Client: The target is egg-white cystatin from Sauria: EEGEGKLPGFPRPMNPNDPGVRRAARFGVYRYNNSSNDIFLFKESRITKAMVQVVRGLKYMLNVEIGRTVCDKRGHSNLDSCDFQKKKKLCYFEVWTIPWLQRVQVLLALCH

The starting design is this nanobody: EVQLVESGGGLVQAGGSLRLSCVASGITISTSLMAWYRQPPGNERDWVATIYEEETFYADSVKGRFTVSRDNAKNTLYLQMNSLEPEDTATYYCWDINEDIWGQGTLVTVSS

The predicted pose of the binder on its target:
């Protein structure tokens, strides 16, 4: 009855500077910081690849370099104002979001 | 400058139909993540419908009655509203979600 004859949503590349891509990467960073044992907060330093797929919302698949910052995890610092240290990690994030309902779920965060 | 201008609102009897338009400038609607919201008098804004590429999404309260679409040549987003009920009375807004740009709104009043 819902005669939707469109092709299934394929993952497609996105500009790493796209506002939606940048927001999704930051959610991945929040997830990493919540599970990390490091005393300093990490922040996204470079998004090297971004894919998006429409699946009852938007699923972002992101390759993100994150860097340790000078901001202590116990502080109340705004992450945007935190300067980088030298240590960095390479991460793959999958972030599913429904922006029009202000919902987000980090499906996968793998960092090394 | 990005600008969204809604039109097509007015007074309509219950059971009637209206088509709202949202004319965009400064963005390309065909590649944008666009939504319709509505704000009933004295209430918060509620999501109505979203369109991205060929995919459409609807709030349960409007499924089967409302259809979101676009005309890429006119850079215009539409909301076709059928079987209108008094509870559909609201100011309707279009929203470019990623750029976070809203139109001014157009009032729809549904009388019994």
């Amino acid at each position: 009855e819902e005669g939707e004859g469109k092709l299934p949503g394929f993952p497609r590349p996105m500009n790493p500077n796209d506002p939606g891509v940048r927001r999704a990467a930051r959610f991945g960073v929040y997830r990493y910081n919540n599970s990390s044992n490091d005393i300093f907060l990490f922040k996204e330093s470079r998004i090297t690849k971004a894919m998006v797929q429409v699946v009852r919302g938007l699923k972002y698949m992101l390759n993100v370099e994150i860097g340790r910052t000078v901001c202590d995890k116990r502080g109340h610092s705004n992450l945007d104002s935190c300067d980088f240290q030298k240590k960095k990690k390479l991460c793959y994030f999958e972030v599913w979001t429904i922006p029009w309902l202000q919902r987000v779920q980090v499906l996968l965060a793998l960092c090394h | 400058e990005v600008q969204l201008v809604e039109s097509g609102g007015g007074l309509v009897q219950a059971g009637g139909s209206l088509r709202l338009s949202c004319v965009a400038s400064g963005i390309t609607i065909s590649t944008s993540l666009m939504a319709w919201y509505r704000q009933p008098p004295g209430n918060e804004r509620d999501w109505v419908a979203t369109i991205y590429e060929e995919e459409t999404f609807y709030a349960d309260s409007v499924k089967g009655r409302f259809t979101v679409s676009r005309d890429n040549a006119k850079n215009t987003l539409y909301l076709q509203m059928n079987s209108l009920e008094p509870e559909d009375t609201a100011t309707y807004y279009c929203w470019d979600i990623n750029e976070d740009i809203w139109g001014q709104g157009t009032l729809v009043t549904v009388s019994s």

How does it sit on the target?

Consultant: Every structure and outcome here is computed, and nothing has been measured. Numbering runs sequentially along each chain, without an antibody scheme.

The nanobody surrounds the target's loop residue W100 with L33 in CDR1, T50 and F57 in CDR2, I97 in CDR3 and framework W47, while framework Y37 hydrogen-bonds to that tryptophan's backbone. In CDR2, Y52, E55 and F57 lie against the target's strand residue V54, and E53 forms a salt bridge with target R12. N98 in CDR3 hydrogen-bonds to R23 on a target helix.

Client: What does E54T/F57Y do?

Consultant: It ranks lower than the start. Binder E54 only grazes target K6, whereas F57 rests on target V54, R56 and W100. The edited design has no reliable pose, and the two effects cannot be separated here.

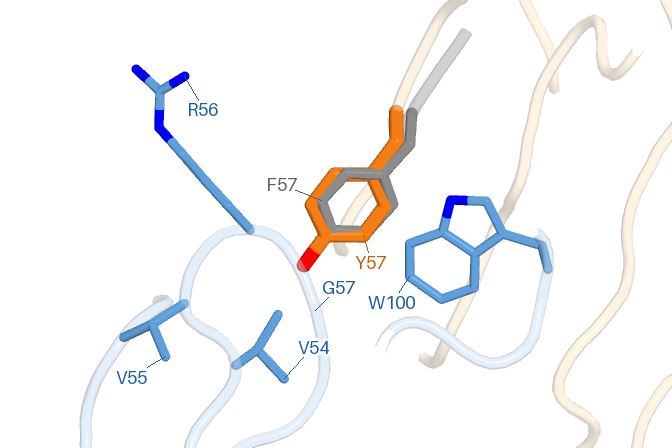
F57Y near target V54, R56 and W100, with the old side chain gray, the new one orange and target residues blue. Throughout, dashed lines are the polar contacts of just the one model drawn; the discussion ignores those that don't recur across predictions.

Client: And F57Y alone?

Consultant: Predicted binding is reduced. Tyrosine adds only a hydroxyl, which may be awkward to accommodate beside target V54 and W100, though the new pose is too uncertain to show this.

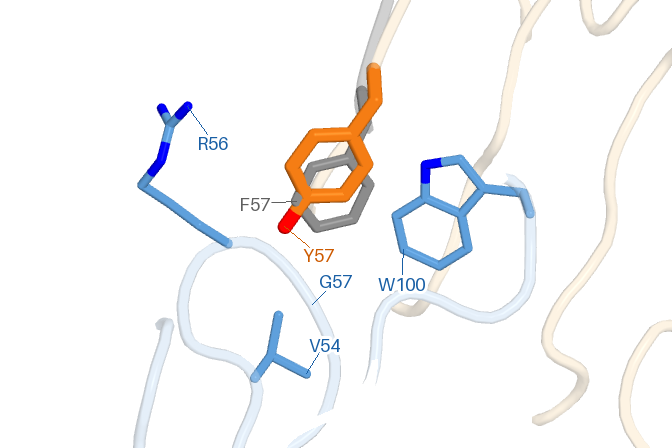
F57Y beside target V54, R56, G57 and W100.

Client: How about E55D/N98W?

Consultant: The modelled interaction gets weaker, with no dependable pose. Aspartate shortens the side chain touching target V54, and tryptophan puts bulk where asparagine bonds to target R23. Either could be responsible.

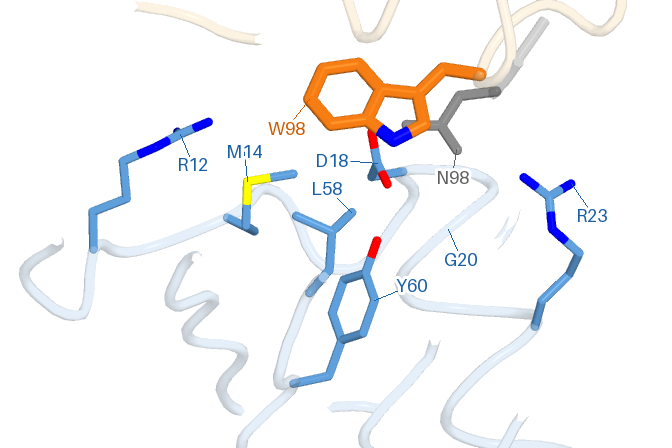
N98W overlaid on the earlier pose, near target D18, G20 and R23.

Client: What happens with E53Q?

Consultant: Predicted binding is improved, and this becomes the working design. Glutamine gives up the salt bridge but still lies against target R12, while binder N98 gains a backbone hydrogen bond to target R23. The negative charge at 53 appears dispensable.

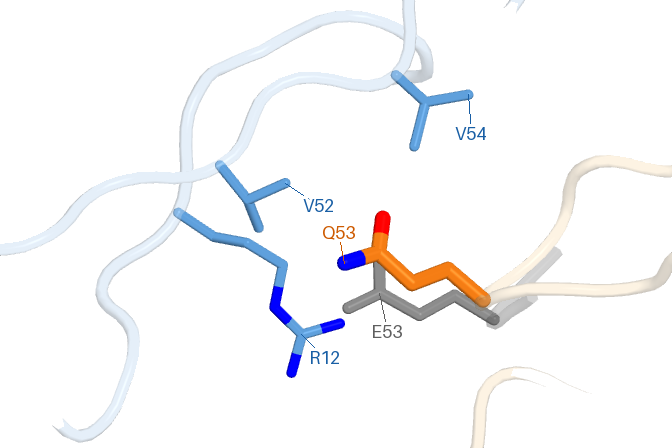
E53Q with target R12, V52 and V54.

Client: And adding L33F/T50N?

Consultant: That ranks far lower and cannot be placed reliably. Both original residues touch target W100, and L33 also meets target P99. A larger ring or a more polar amide could disturb that fit.

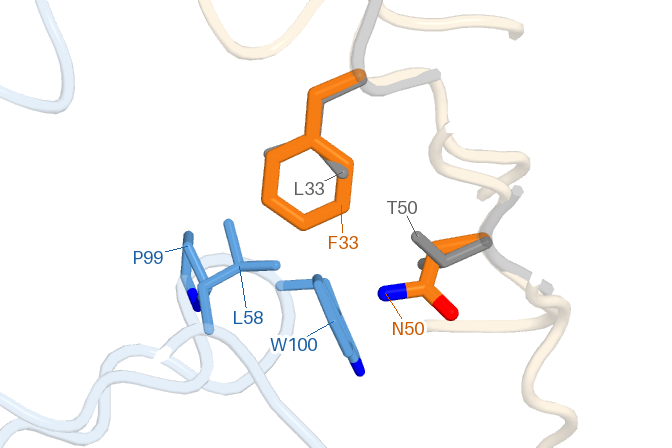
L33F/T50N overlaid on the earlier pose, by target L58, P99 and W100.

Client: What does F57Y do with Q53 present?

Consultant: It ranks lower than the working design. No trustworthy arrangement replaces phenylalanine's contacts with target V54, R56 and W100, so Q53 does not seem to offset the hydroxyl's cost.

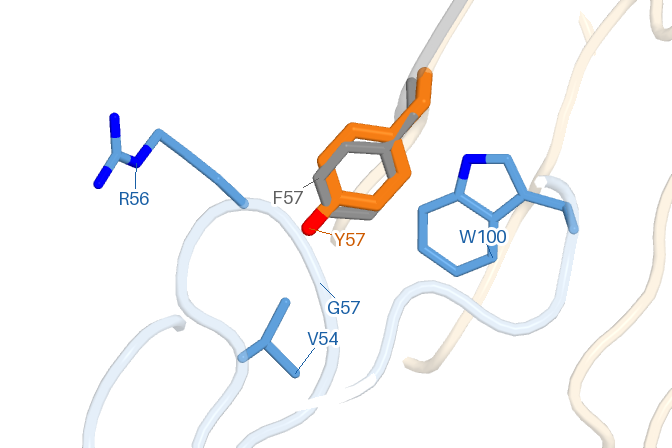
F57Y among target V54, R56, G57 and W100.

Client: What about I97N?

Consultant: The modelled interaction gets stronger, so the working design now carries E53Q/I97N. Isoleucine touches target W100; asparagine instead meets target P99 and makes a backbone hydrogen bond with target R23. Binder N98 loses a hydrogen bond to that arginine, but binder W95 gains contact with target P99 and W100, and binder L33 with target L58. This suggests CDR3 settles differently, with W95 taking over the nonpolar packing.

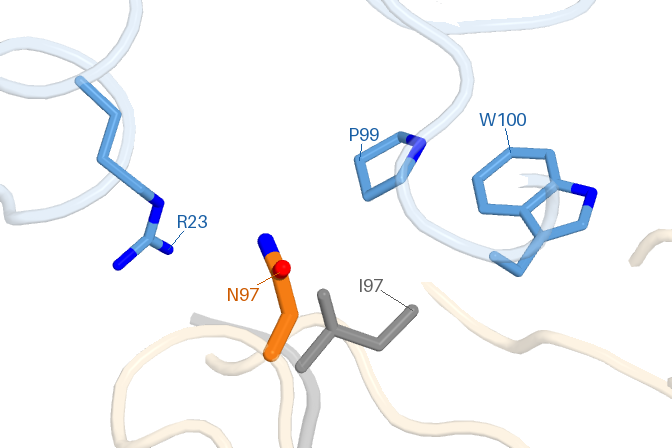
I97N with target R23, P99 and W100.

Client: How does L33F fare by itself?

Consultant: Predicted binding is sharply reduced, and the pose becomes uncertain. Leucine fits among target L58, P99 and W100. Phenylalanine is also hydrophobic, so its size or rigid shape is the likely problem.

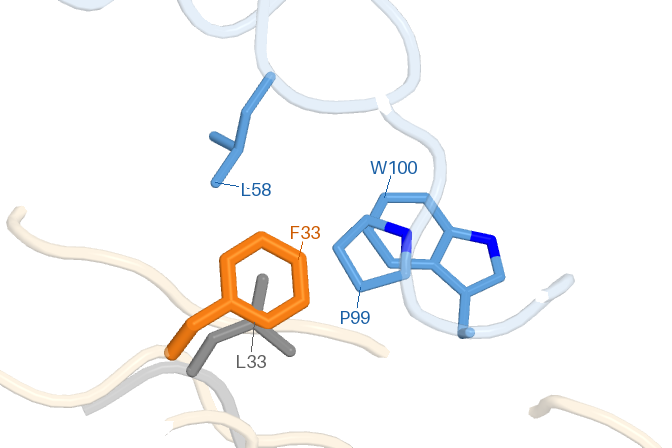
L33F beside target L58, P99 and W100.

Client: And F57I?

Consultant: This design ranks far lower, without a settled pose. A flat ring presumably covers target V54 and W100 in a way that shorter, branched isoleucine cannot.

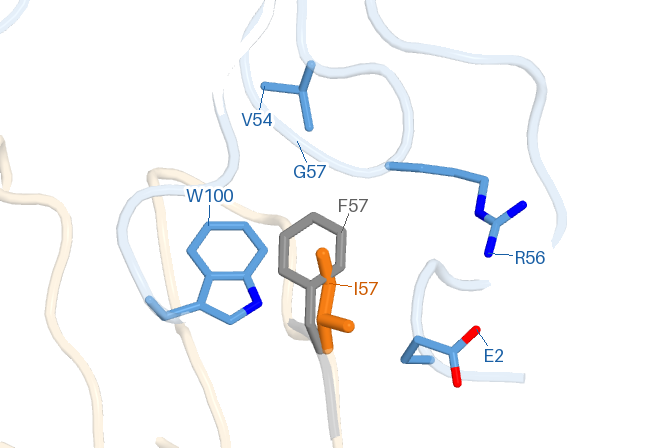
F57I overlaid on the earlier pose, near target V54, R56 and W100.

Client: What comes of N97P/N98P?

Consultant: The modelled interaction gets much weaker. Binder N97 engages target R23 and P99, and N98 touches target P19. The variant has no clear placement; consecutive prolines restrict the backbone and remove its amide hydrogens, which may distort CDR3.

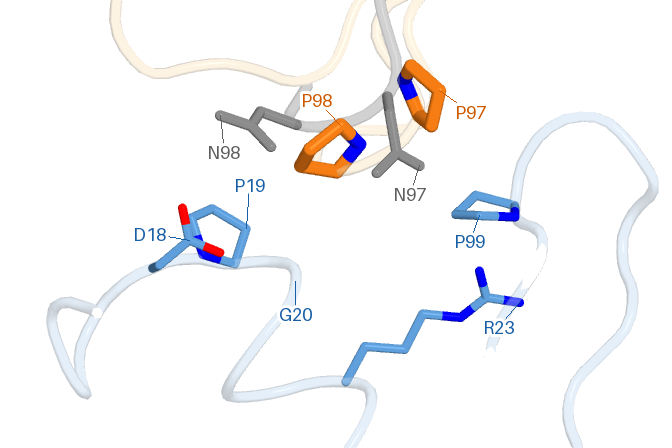
N97P/N98P near target P19, R23 and P99.

Client: What about Q53R?

Consultant: Predicted binding is essentially unchanged, and the working design keeps Q53. Arginine still touches target R12, although this brings positive charges together. Binder F57 loses contact with target V54, and binder N98 with target P19. The contacts do not explain why this costs so little.

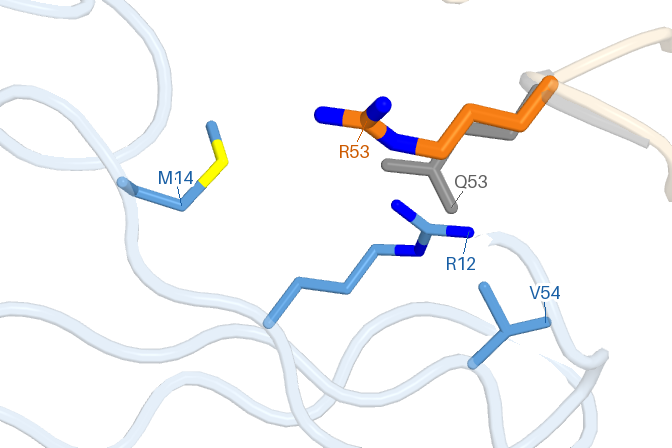
Q53R with target R12, M14 and V54.

Client: And Y52K?

Consultant: It ranks far lower. Tyrosine lies across target V54 and L58, a nonpolar strand surface that probably suits a broad ring better than a flexible, charged lysine. Where the lysine would sit is unresolved.

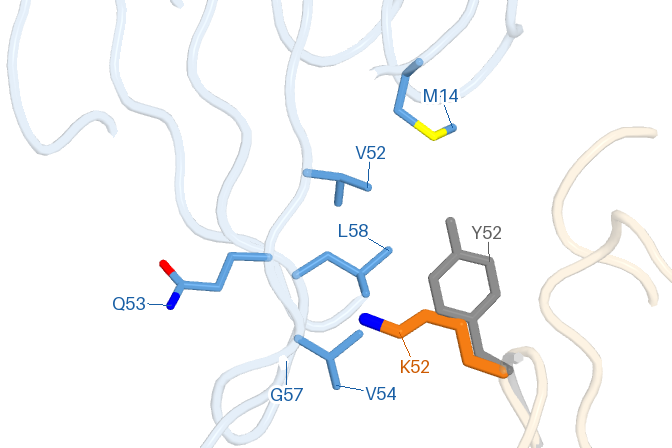
Y52K overlaid on the earlier pose, by target V52, V54 and L58.

Client: How does L33S/E54Y do?

Consultant: Predicted binding is greatly reduced, with no convincing pose. Serine offers little to pack against target L58, P99 and W100. Tyrosine cannot keep the salt bridge that binder E54 now makes with target R12. Either loss might matter.

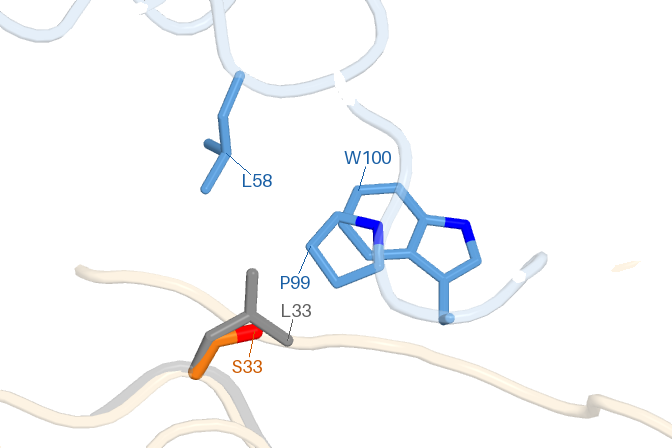
L33S overlaid on the earlier pose, near target L58, P99 and W100.

Client: What about N97I/N98W?

Consultant: The modelled interaction gets far weaker, and the placement is unreliable. Restoring isoleucine undoes a favorable edit beside target R23 and P99, while tryptophan may crowd target P19. Their separate shares are unknown.

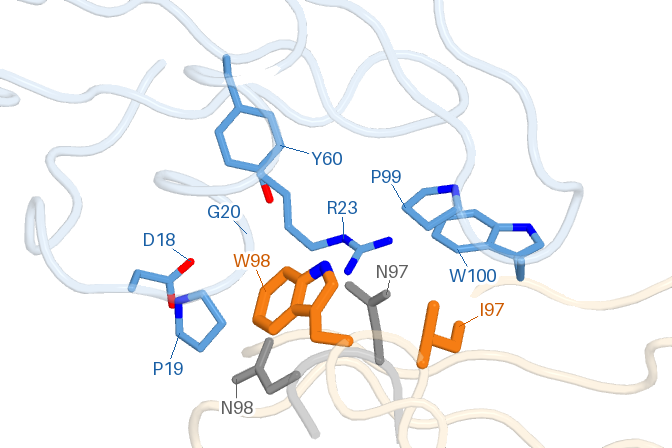
N97I/N98W near target P19, R23, P99 and W100.

Client: And F57Y on the current working design?

Consultant: It ranks lower. Here there is a pose to inspect: tyrosine keeps phenylalanine's contacts with target V54 and W100 and adds target R56. Those contacts do not explain the drop, though partly burying a hydroxyl could carry a cost.

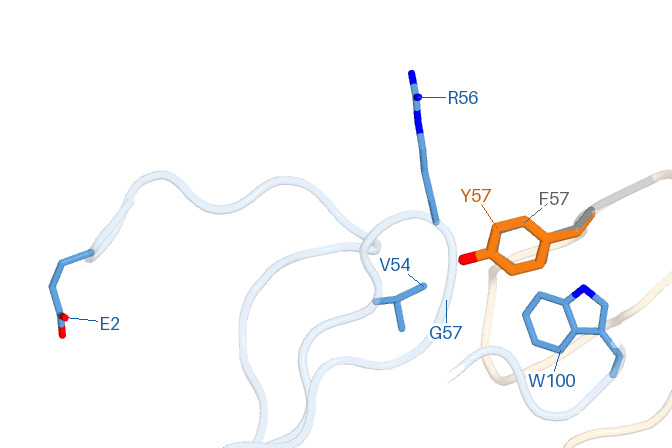
F57Y with target E2, V54, R56 and W100.

Client: What does T50I do?

Consultant: Predicted binding is reduced substantially, leaving no firm pose. Threonine sits directly against target W100. Isoleucine, like the asparagine in the earlier pair, is larger, so limited room is a plausible explanation, as is loss of the hydroxyl.

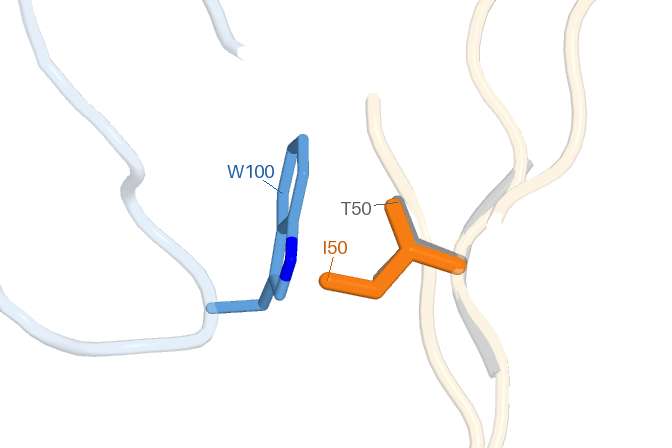
T50I overlaid on the earlier pose, beside target W100.

Client: How about E55Y/T56L?

Consultant: It ranks far higher, and both edits join the working design. Where glutamate touches target V54, tyrosine also reaches G5, L7 and G9 in the target's N-terminal loop. Binder E54 gains a backbone-to-backbone hydrogen bond with target G5, and binder F57 meets target L7. Binder position 56 goes from no steady contact to brushing target G3. The new ring may help hold the loop against CDR2, but neither edit is tested alone.

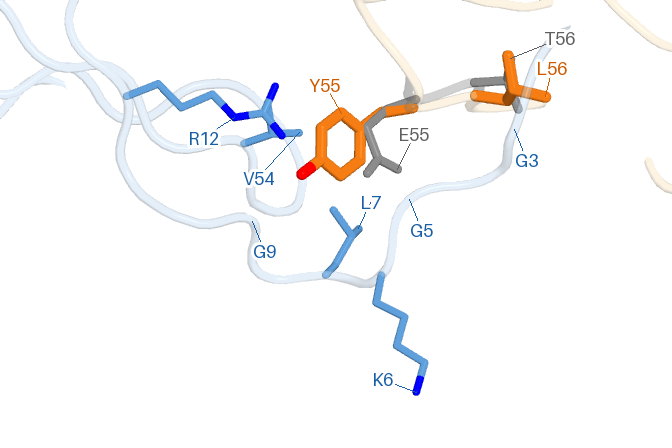
E55Y/T56L with target G3, G5, L7, G9 and V54.

Client: And N97R?

Consultant: The modelled interaction gets much weaker, so N97 stays. Arginine keeps the backbone bond with target R23 and the contact with target P99, but puts a positive charge near R23. Binder E54 also loses its bond to target G5, and binder Y55 its contacts with target G5 and L7. Repulsion or added bulk may shift the whole nanobody.

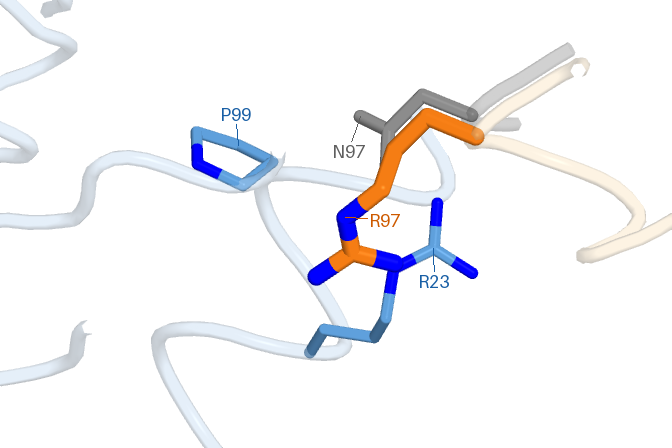
N97R beside target R23 and P99.

Client: Which design is best overall?

Consultant: The one carrying E53Q/E55Y/T56L/I97N. It ranks far higher than the start and has a confidently predicted interface: EVQLVESGGGLVQAGGSLRLSCVASGITISTSLMAWYRQPPGNERDWVATIYQEYLFYADSVKGRFTVSRDNAKNTLYLQMNSLEPEDTATYYCWDNNEDIWGQGTLVTVSS

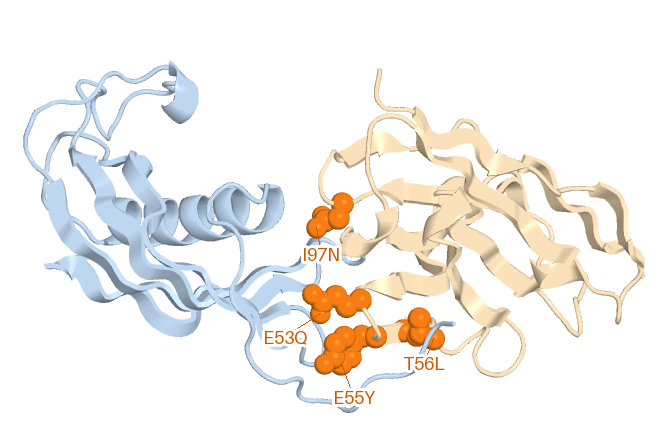
The final complex, with the target pale blue, the binder pale orange and side chains changed from the start as orange spheres.

Client: So what does this target want from a binder?

Consultant: The predictions favor a close fit around target P99 and W100, built from binder L33, Y37, W47, T50, F57 and W95. They prefer a medium aliphatic side chain at 33, small threonine at 50 and an aromatic ring without a hydroxyl at 57.

Along the target's strands and N-terminal loop, they favor aromatic Y52 and the Y55/L56 pair on the binder, with E54 bonding to target G5 and R12. Binder position 53 tolerates glutamine or arginine, with glutamine preferred to glutamate. Facing the target helix, small neutral asparagines suit binder positions 97 and 98.

The predictions argue against enlarging binder residues 33 or 50, putting lysine at 52, replacing F57 with tyrosine or isoleucine, or putting arginine at 97. Serine at 33, prolines at 97 and 98, and tryptophan at 98 also look unfavorable, though only in paired edits.